# A nanobody against the SUKH-3 immunity protein

The target is the SUKH-3 immunity protein of a toxin-antitoxin system.

Target sequence: MSRLAQHLARIDVLRVRAFPHQRTEEADVVSGPGYHLAELARSEGFWGDDGTARAGLGEEYEAECGALSTLLSARWGEPQLLGMGGALIRGTEGEEIPEPWRELSGTTPYVELWRAEERWIAVAVTQRGPELPLQLLAAVTVNDPP

Starting nanobody, numbered sequentially along the chain: EVQLVESGGGLVQPGGSLTLSCAASGSTFPPRLMAWYRQAPGKKRELVAGIDVGGWPFYMDSVKGRFTISRDNAKNSVYLQMNSLRAEDTAVYYCAAVEVAPSGSPTLYWGQGTLVTVSS

Predicted complex (target, then binder):
């Protein structure tokens, strides 16, 4: 099974998986009330990098995200591009931002967003800090974007 | 520590235009988010507009269509183009920046503010 086929299969499982009443963590999925947040791919960290490794892997992760986005769009139409800056700044002001949007707001400038029946699907290339791994994330949630 | 220097405030007539500028310094990386807030006399400071490092803008409803935020990451600068100004836009405008530490904790930094007066 190709990497893209594996990503789609994981999203399809999460589209029908029940949401737990409290935060749970599996090896590659964090879930809680109304959401699942899956790590589809993860890079090495960039400690001591002069920017070269980050740039190269960044291009690879964006290409993988783009390929995934194309397959998702074939199913659910053109995505909305949702900027995460509003959620980030509102959160820093003390507003409660629901998951998965709070986590995404701290790790990516924007997400690609689809409405898949009664759930939202979002994908993004994320990074928690300049020296930390890149991640390809997929969120499946009933919680409305903030 | 991020330091912010605003400029461009002044007196302008209703219906006029003004451009605010803010430059950020003191950070290894461009701030994740840069924003403008304003505080009118007797009111709480409120968000006006923001733009993240990827260039995605957002606005409060009362300024949509009249204000445009933009960003130059090479200069670590943010700009607010204010058009069709109204008396109720009179306020001290503050530049703000959000830096996200490697630990994941965001920190909000403030400029000194620049006064915009919209009056005949």
């Amino acid at each position: 099974m190709s990497r893209l086929a594996q990503h789609l299969a994981r999203i399809d499982v999460l589209r029908v998986r029940a949401f737990p009443h409290q935060r749970t963590e599996e090896a590659d999925v964090v879930s809680g009330p109304g959401y699942h947040l899956a790590e589809l791919a993860r890079s090495e960290g960039f400690w001591g990098d002069d920017g070269t490794a980050r740039a190269g892997l960044g291009e690879e992760y964006e290409a993988e995200c783009g390929a995934l986005s194309t397959l998702l769009s074939a199913r659910w139409g053109e995505p909305q591009l949702l900027g995460m800056g509003g959620a980030l700044i509102r959160g820093t002001e003390g507003e409660e931002i629901p998951e998965p949007w709070r986590e995404l707001s701290g790790t990516t400038p924007y997400v690609e967003l689809w409405r898949a029946e009664e759930r939202w699907i979002a994908v993004a290339v994320t990074q928690r800090g300049p020296e930390l791994p890149l991640q390809l994330l997929a969120a499946v949630t009933v919680n409305d974007p903030p | 520590e991020v330091q912010l220097v605003e400029s461009g405030g002044g007196l302008v007539q209703p219906g006029g235009s003004l451009t605010l500028s803010c430059a950020a310094s003191g950070s290894t990386f461009p701030p994740r988010l840069m924003a403008w807030y304003r505080q009118a006399p007797g009111k709480k400071r409120e968000l006006v507009a923001g733009i993240d490092v990827g260039g995605w803008p957002f606005y409060m409803d009362s300024v949509k269509g009249r204000f445009t935020i933009s960003r130059d990451n090479a200069k670590n600068s943010v700009y607010l183009q204010m058009n069709s100004l109204r008396a109720e836009d009179t306020a001290v405008y503050y530049c703000a920046a959000v830096e996200v530490a490697p630990s994941g904790s965001p920190t909000l930094y403030w400029g000194q503010g620049t006064l915009v007066t919209v009056s005949s």

All structures and outcomes here are computed predictions, and none has been checked by experiment.

## CDR1 and CDR2

Q: What does Arg32His/Asp52Phe/Phe58Leu do to the starting binder?

A: It is predicted to be deleterious. Binder Arg32 lies against target Leu88 and hydrogen-bonds to the backbone of Ser105 and Thr108, whereas histidine only meets Gly106. Binder Phe52 adds target Thr108 to the existing Pro109 contact, but Leu58 finds no lasting partner and the nanobody shifts. No single mutation can be blamed.

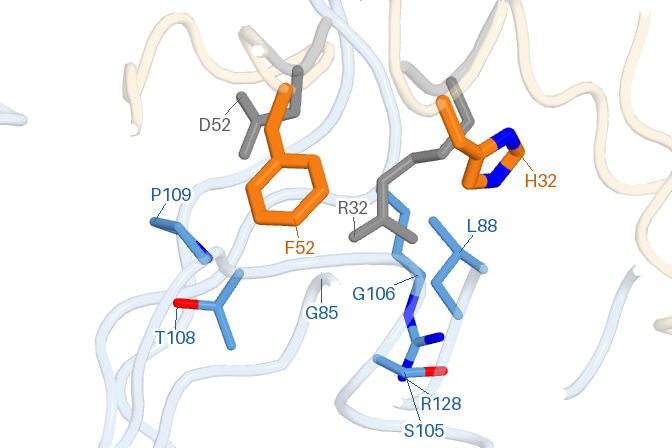
Arg32His/Asp52Phe near target Leu88, Gly106, Thr108 and Pro109, with the old binder overlaid on the new pose, old side chains gray, new ones orange and target residues blue. Dashes in these pictures mark polar contacts in a single prediction; the text counts only contacts that most of the models share.

Q: How does Leu33His/Trp56Ile/Phe58Tyr compare with the start?

A: This mutant is predicted to destabilize the complex severely, and it cannot be placed reliably. The original residues cover target Gly85, Ile89, Pro109 and their neighbors, so added polarity and the loss of a broad ring may suit that surface poorly.

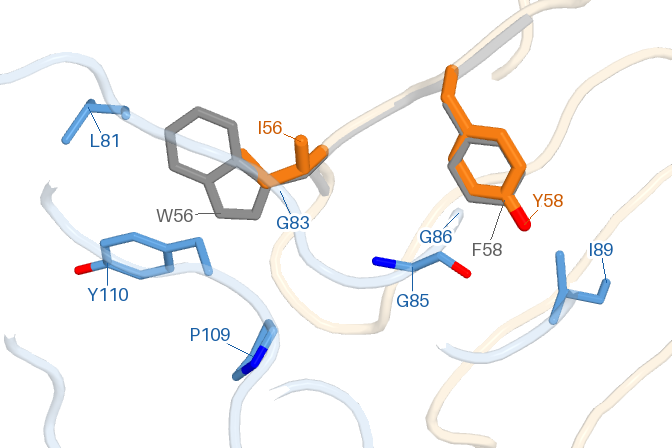
Trp56Ile/Phe58Tyr overlaid on the earlier pose, near target Gly85, Ile89, Pro109 and Tyr110.

Q: What about Phe58Leu alone?

A: It is predicted to be beneficial and becomes the current lead. Leucine keeps target Gly85 and Ile89 but gives up Gly86, while binder Tyr37 leaves Ile89. These contacts do not explain the gain.

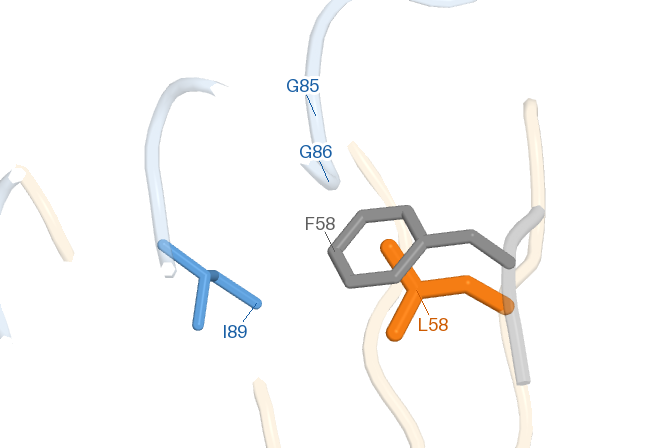
Phe58Leu beside target Gly85, Gly86 and Ile89.

Q: What happens when Asp52His is added?

A: The mutation is predicted to be strongly deleterious. Aspartate rests against target Pro109, but the histidine mutant has no dependable structure, leaving the cause unclear.

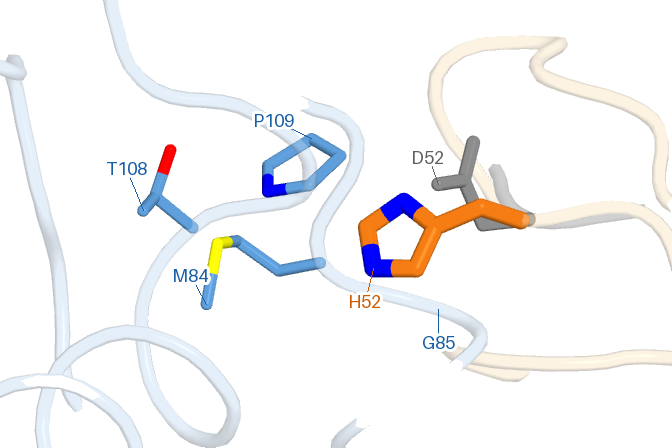
Asp52His overlaid on the earlier pose, near target Gly85, Thr108 and Pro109.

## CDR3 and the target helix around Leu88

Q: How does the current lead respond to Asp52His/Leu58Phe/Pro106Arg?

A: The combination is predicted to stabilize the complex. Binder Pro106 reaches only target Thr92; arginine also lies along Leu88 and hydrogen-bonds to the backbone of target Arg102, despite their like charges. Binder His52 keeps target Pro109, and binder Arg32 moves its backbone bonding to Gly106. Arginine's reach may help, though it is not tested alone. The current lead is now the start plus Asp52His/Pro106Arg.

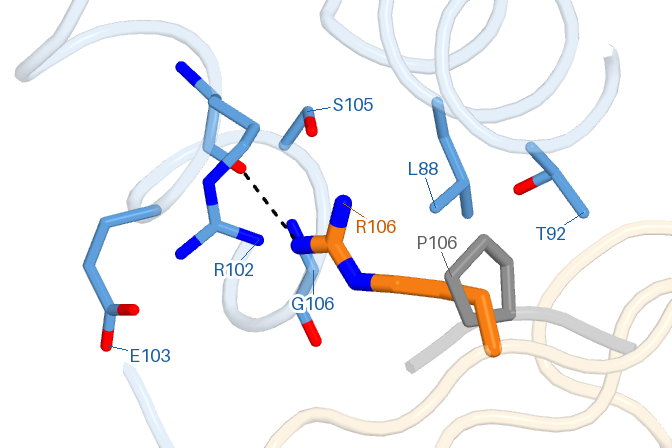
Pro106Arg beside target Leu88, Thr92 and Arg102.

Q: What is the effect of Phe29Thr/His52Asp/Arg106Ala?

A: A large destabilization is predicted. Binder residue 29 loses target Pro130, and Ala106 only grazes Thr92, giving up Leu88 and the bond to target Arg102. Binder Asp52 still meets Pro109. The shorter side chains at 29 and 106 probably leave useful surface uncovered.

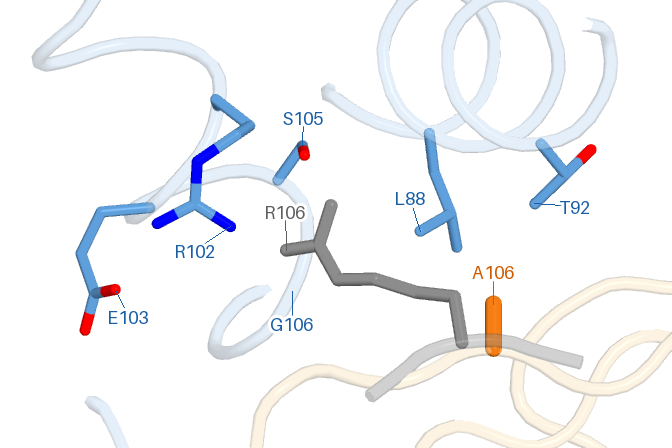
Arg106Ala beside target Leu88, Thr92 and Arg102.

Q: How does Phe29Leu/His52Glu/Val98Thr fare?

A: It is predicted to be strongly deleterious. Binder Glu52 gains a hydrogen bond to the backbone of target Gly85, but Leu29 loses target Pro130. Binder Thr98 keeps target Leu88 and Thr92 while losing Ile89. The new bond apparently cannot make up for the lost nonpolar contact.

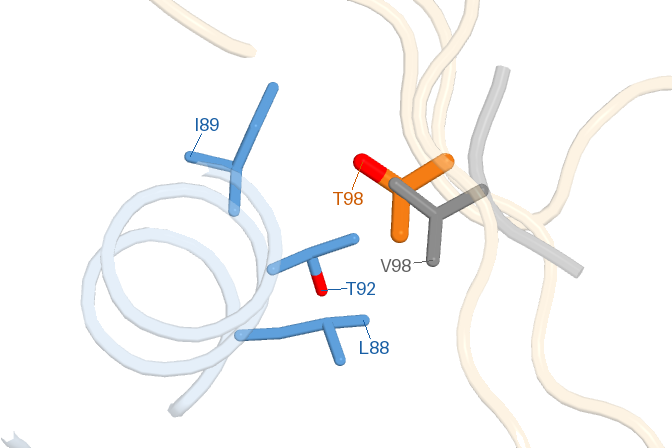
Val98Thr beside target Leu88, Ile89 and Thr92.

Q: What does Leu108Thr do on its own?

A: It is predicted to destabilize the complex greatly. Binder Leu108 sits against target Ile89 and Glu93, whereas threonine merely brushes Thr92. Binder Val98 also loses Ile89 and Thr92, suggesting that leucine both covers the helix and helps seat another side chain on it.

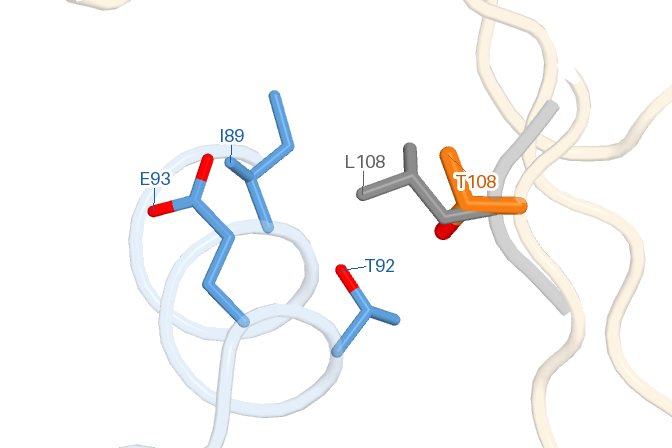
Leu108Thr beside target Ile89, Thr92 and Glu93.

## Target Gly106 to Tyr110 and the neighboring helix

Q: What follows from Arg32Tyr/Trp56Tyr/Val98Ile?

A: This mutant is predicted to be beneficial and becomes the current lead, retaining His52 and Arg106. Binder Tyr32 spreads over target Leu88, Gly106 and Thr107, and bonds to the backbone of Thr108 instead of Gly106. Binder Tyr56 trades target Leu81 and Gly83 for Pro109, keeping Tyr110. Binder Ile98 meets the same target Leu88, Ile89 and Thr92 as valine, perhaps more snugly. The credit cannot be divided among them.

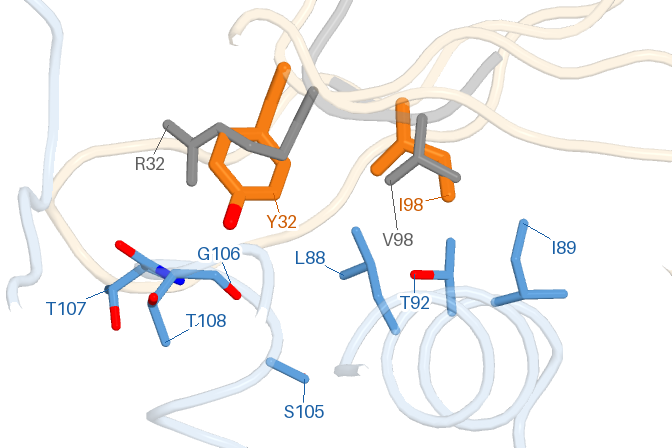
Arg32Tyr/Val98Ile beside target Leu88, Ile89, Thr92, Gly106 and Thr108.

Q: What does reverting with Tyr32Arg/His52Asp/Tyr56Trp do?

A: It is predicted to be deleterious. Binder Arg32 touches target Thr107 and Thr108 and bonds to the Gly106 backbone, but misses Leu88. Binder Asp52 keeps target Pro109, while Trp56 loses it. The tyrosines may fit these nonpolar spots better.

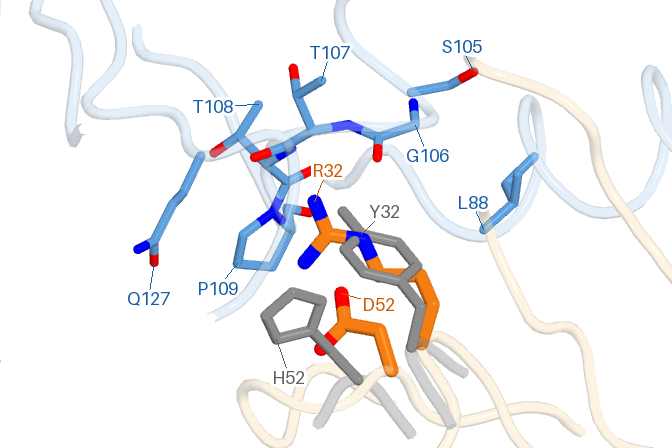
Tyr32Arg/His52Asp beside target Leu88, Gly106, Thr108 and Pro109.

## The target's Pro130 loop and Ile89 helix

Q: How does Phe29Leu/Phe58Leu/Val100Pro compare with the current lead?

A: It is predicted to be highly destabilizing. Binder Leu29 holds target Pro130 but not Glu131, residues 58 and 100 keep their partners, and the nanobody shifts. Proline may constrain CDR3, but the contacts explain little. Leu58, helpful earlier, evidently guarantees nothing in a different combination.

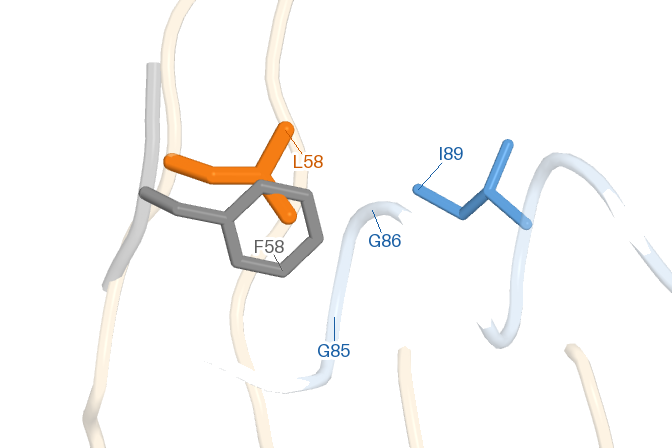
Phe58Leu beside target Gly85, Gly86 and Ile89.

Q: What about Phe29Thr/His52Asp/Ile98Val?

A: The mutant is predicted to be strongly deleterious. Binder Thr29 lets go of target Pro130 and Glu131, while residues 52 and 98 keep their partners. Aromatic rings stack well against proline, so losing phenylalanine is a plausible contributor.

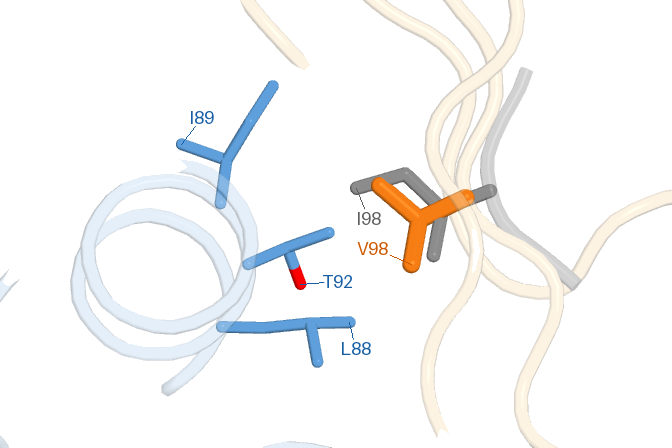
Ile98Val beside target Leu88, Ile89 and Thr92.

Q: And Pro31Phe/His52Asp/Ile98Val?

A: Severe destabilization is predicted here too. Neither side chain at binder position 31 engages the target steadily. Binder Val98 loses target Thr92, and Phe29 loses target Glu131. Removing proline may reshape CDR1, but the reversions shared with the previous mutant could also be responsible.

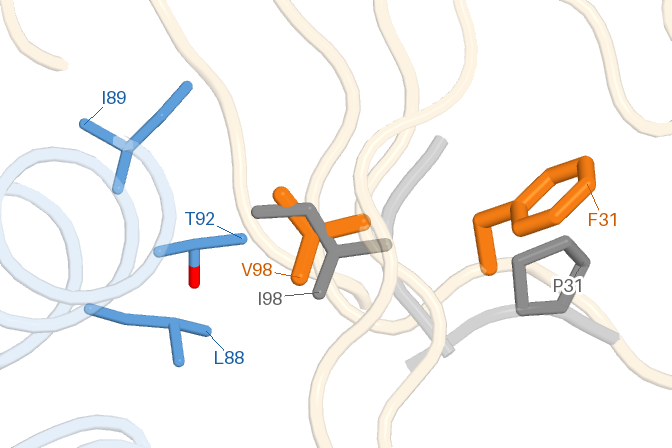
Pro31Phe/Ile98Val with target Leu88, Ile89 and Thr92.

Q: What does Phe29Leu/Phe58Tyr/Ile98Asn do?

A: It is predicted to be highly deleterious, and no trustworthy pose emerges. Asparagine would put a polar amide where isoleucine meets target Leu88 and Ile89, which may be costly without a hydrogen-bond partner.

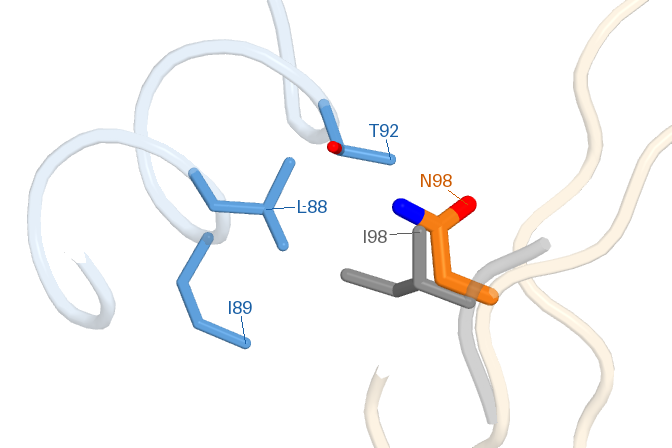
Ile98Asn overlaid on the earlier pose, near target Leu88, Ile89 and Thr92.

## Along the CDR3 loop

Q: How does Tyr32Arg/Ile98Val/Arg106Pro fare?

A: These reversions are predicted to destabilize the complex sharply. Binder Arg32 bonds to the backbone of target Gly106 and Arg128 but lacks tyrosine's packing. Binder Val98 loses target Ile89, and Pro106 keeps only target Thr92. Thinner coverage of the helix is a likely cost.

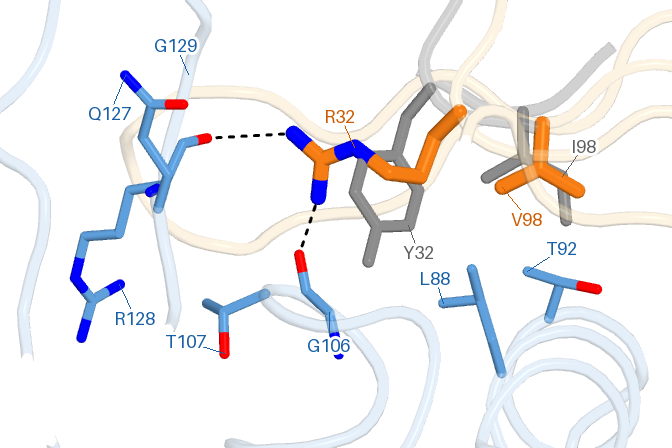
Tyr32Arg/Ile98Val beside target Leu88, Thr92, Gly106 and Arg128.

Q: What is the effect of Tyr56Trp/Ile98Val/Pro102Gly?

A: It is predicted to be strongly deleterious. Binder Trp56 leaves target Tyr110 for Thr108 and Val125 to Gln127, keeping Pro109, while binder Val98 only skims the helix. Binder Gly102 swaps contact with target Leu132 for a backbone hydrogen bond to target Arg102. Glycine may also loosen the loop.

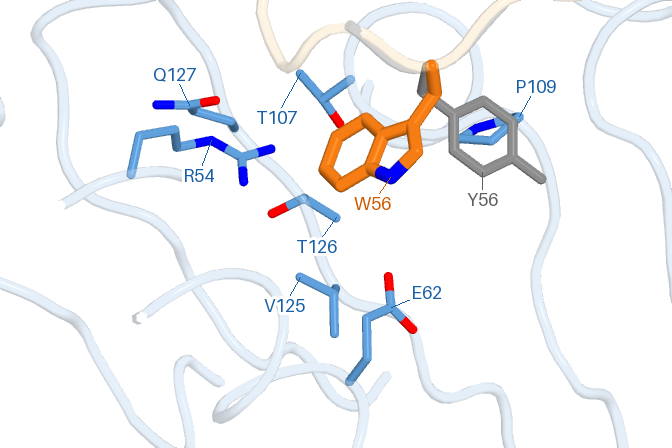
Tyr56Trp near target Pro109, Val125, Thr126 and Gln127, with the old binder overlaid on the new pose.

Q: What does Ala101Tyr do alone?

A: It is predicted to be neutral and is not kept. Either side chain only brushes target Arg128, so the ring seems to have little to engage. The backbone of binder Gly104 gains a bond to target Arg102 without evident benefit.

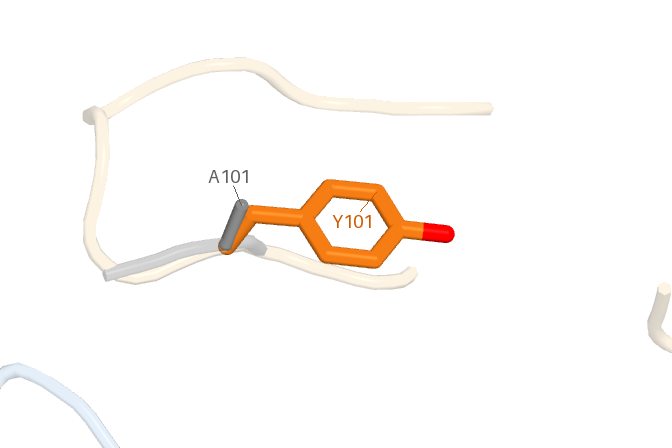
Ala101Tyr, with no target residue near enough to be drawn.

Q: How does Phe29Thr/Ile98Val/Thr107Lys compare with the current lead?

A: It is predicted to destabilize the complex. Binder Thr29 loses target Pro130 and Glu131, and binder Val98 retains only Leu88. Binder Lys107 makes a glancing contact with target Thr92, apparently too little to compensate.

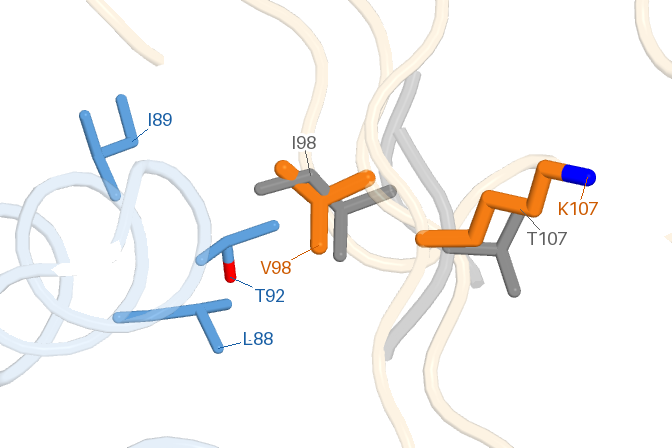
Ile98Val/Thr107Lys beside target Leu88, Ile89 and Thr92.

## The whole interface

The best design carries Arg32Tyr/Asp52His/Trp56Tyr/Val98Ile/Pro106Arg. Its interface is modelled with confidence and is predicted to be far better than that of the start.

Final sequence: EVQLVESGGGLVQPGGSLTLSCAASGSTFPPYLMAWYRQAPGKKRELVAGIHVGGYPFYMDSVKGRFTISRDNAKNSVYLQMNSLRAEDTAVYYCAAIEVAPSGSRTLYWGQGTLVTVSS

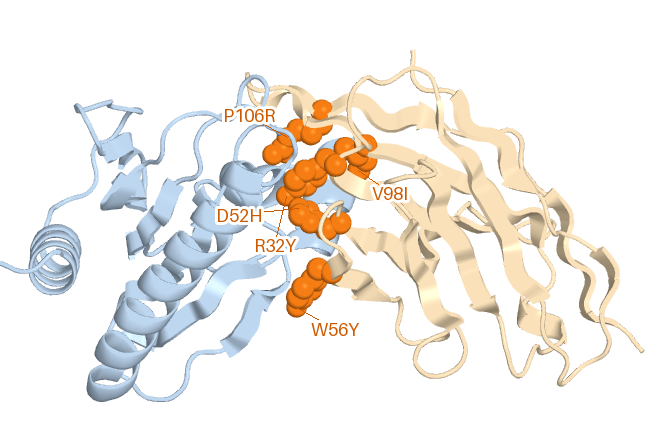
The final complex, with the target pale blue, the binder pale orange and side chains that differ from the start as orange spheres.

The predictions favor nonpolar coverage of the target helix bearing Leu88, Ile89 and Thr92. Binder Ile98, Leu33, Leu47 and Phe58 supply it, and Tyr37 adds a hydrogen bond to target Glu93. Leucine at binder position 58 is favored in the starting background. Binder Leu108 has direct support, since replacing it alone with threonine carries a large predicted cost.

Beside the helix, the favored side chains both pack and bond to the target backbone: binder Tyr32 with target Thr108, and binder Arg106 with target Arg102. Rings suit the target's prolines, with binder Phe29 on Pro130 and binder His52 and Tyr56 on Pro109. These preferences come from combined mutations, and His52 depends on context, being strongly disfavored when added alone to the Leu58 design.

The predictions argue against shortening binder residues 29 or 106, placing polar side chains at 33, 98 or 108, and, more tentatively, replacing the binder's Pro31 or Pro102. They also discourage giving up nonpolar contact merely to gain a hydrogen bond.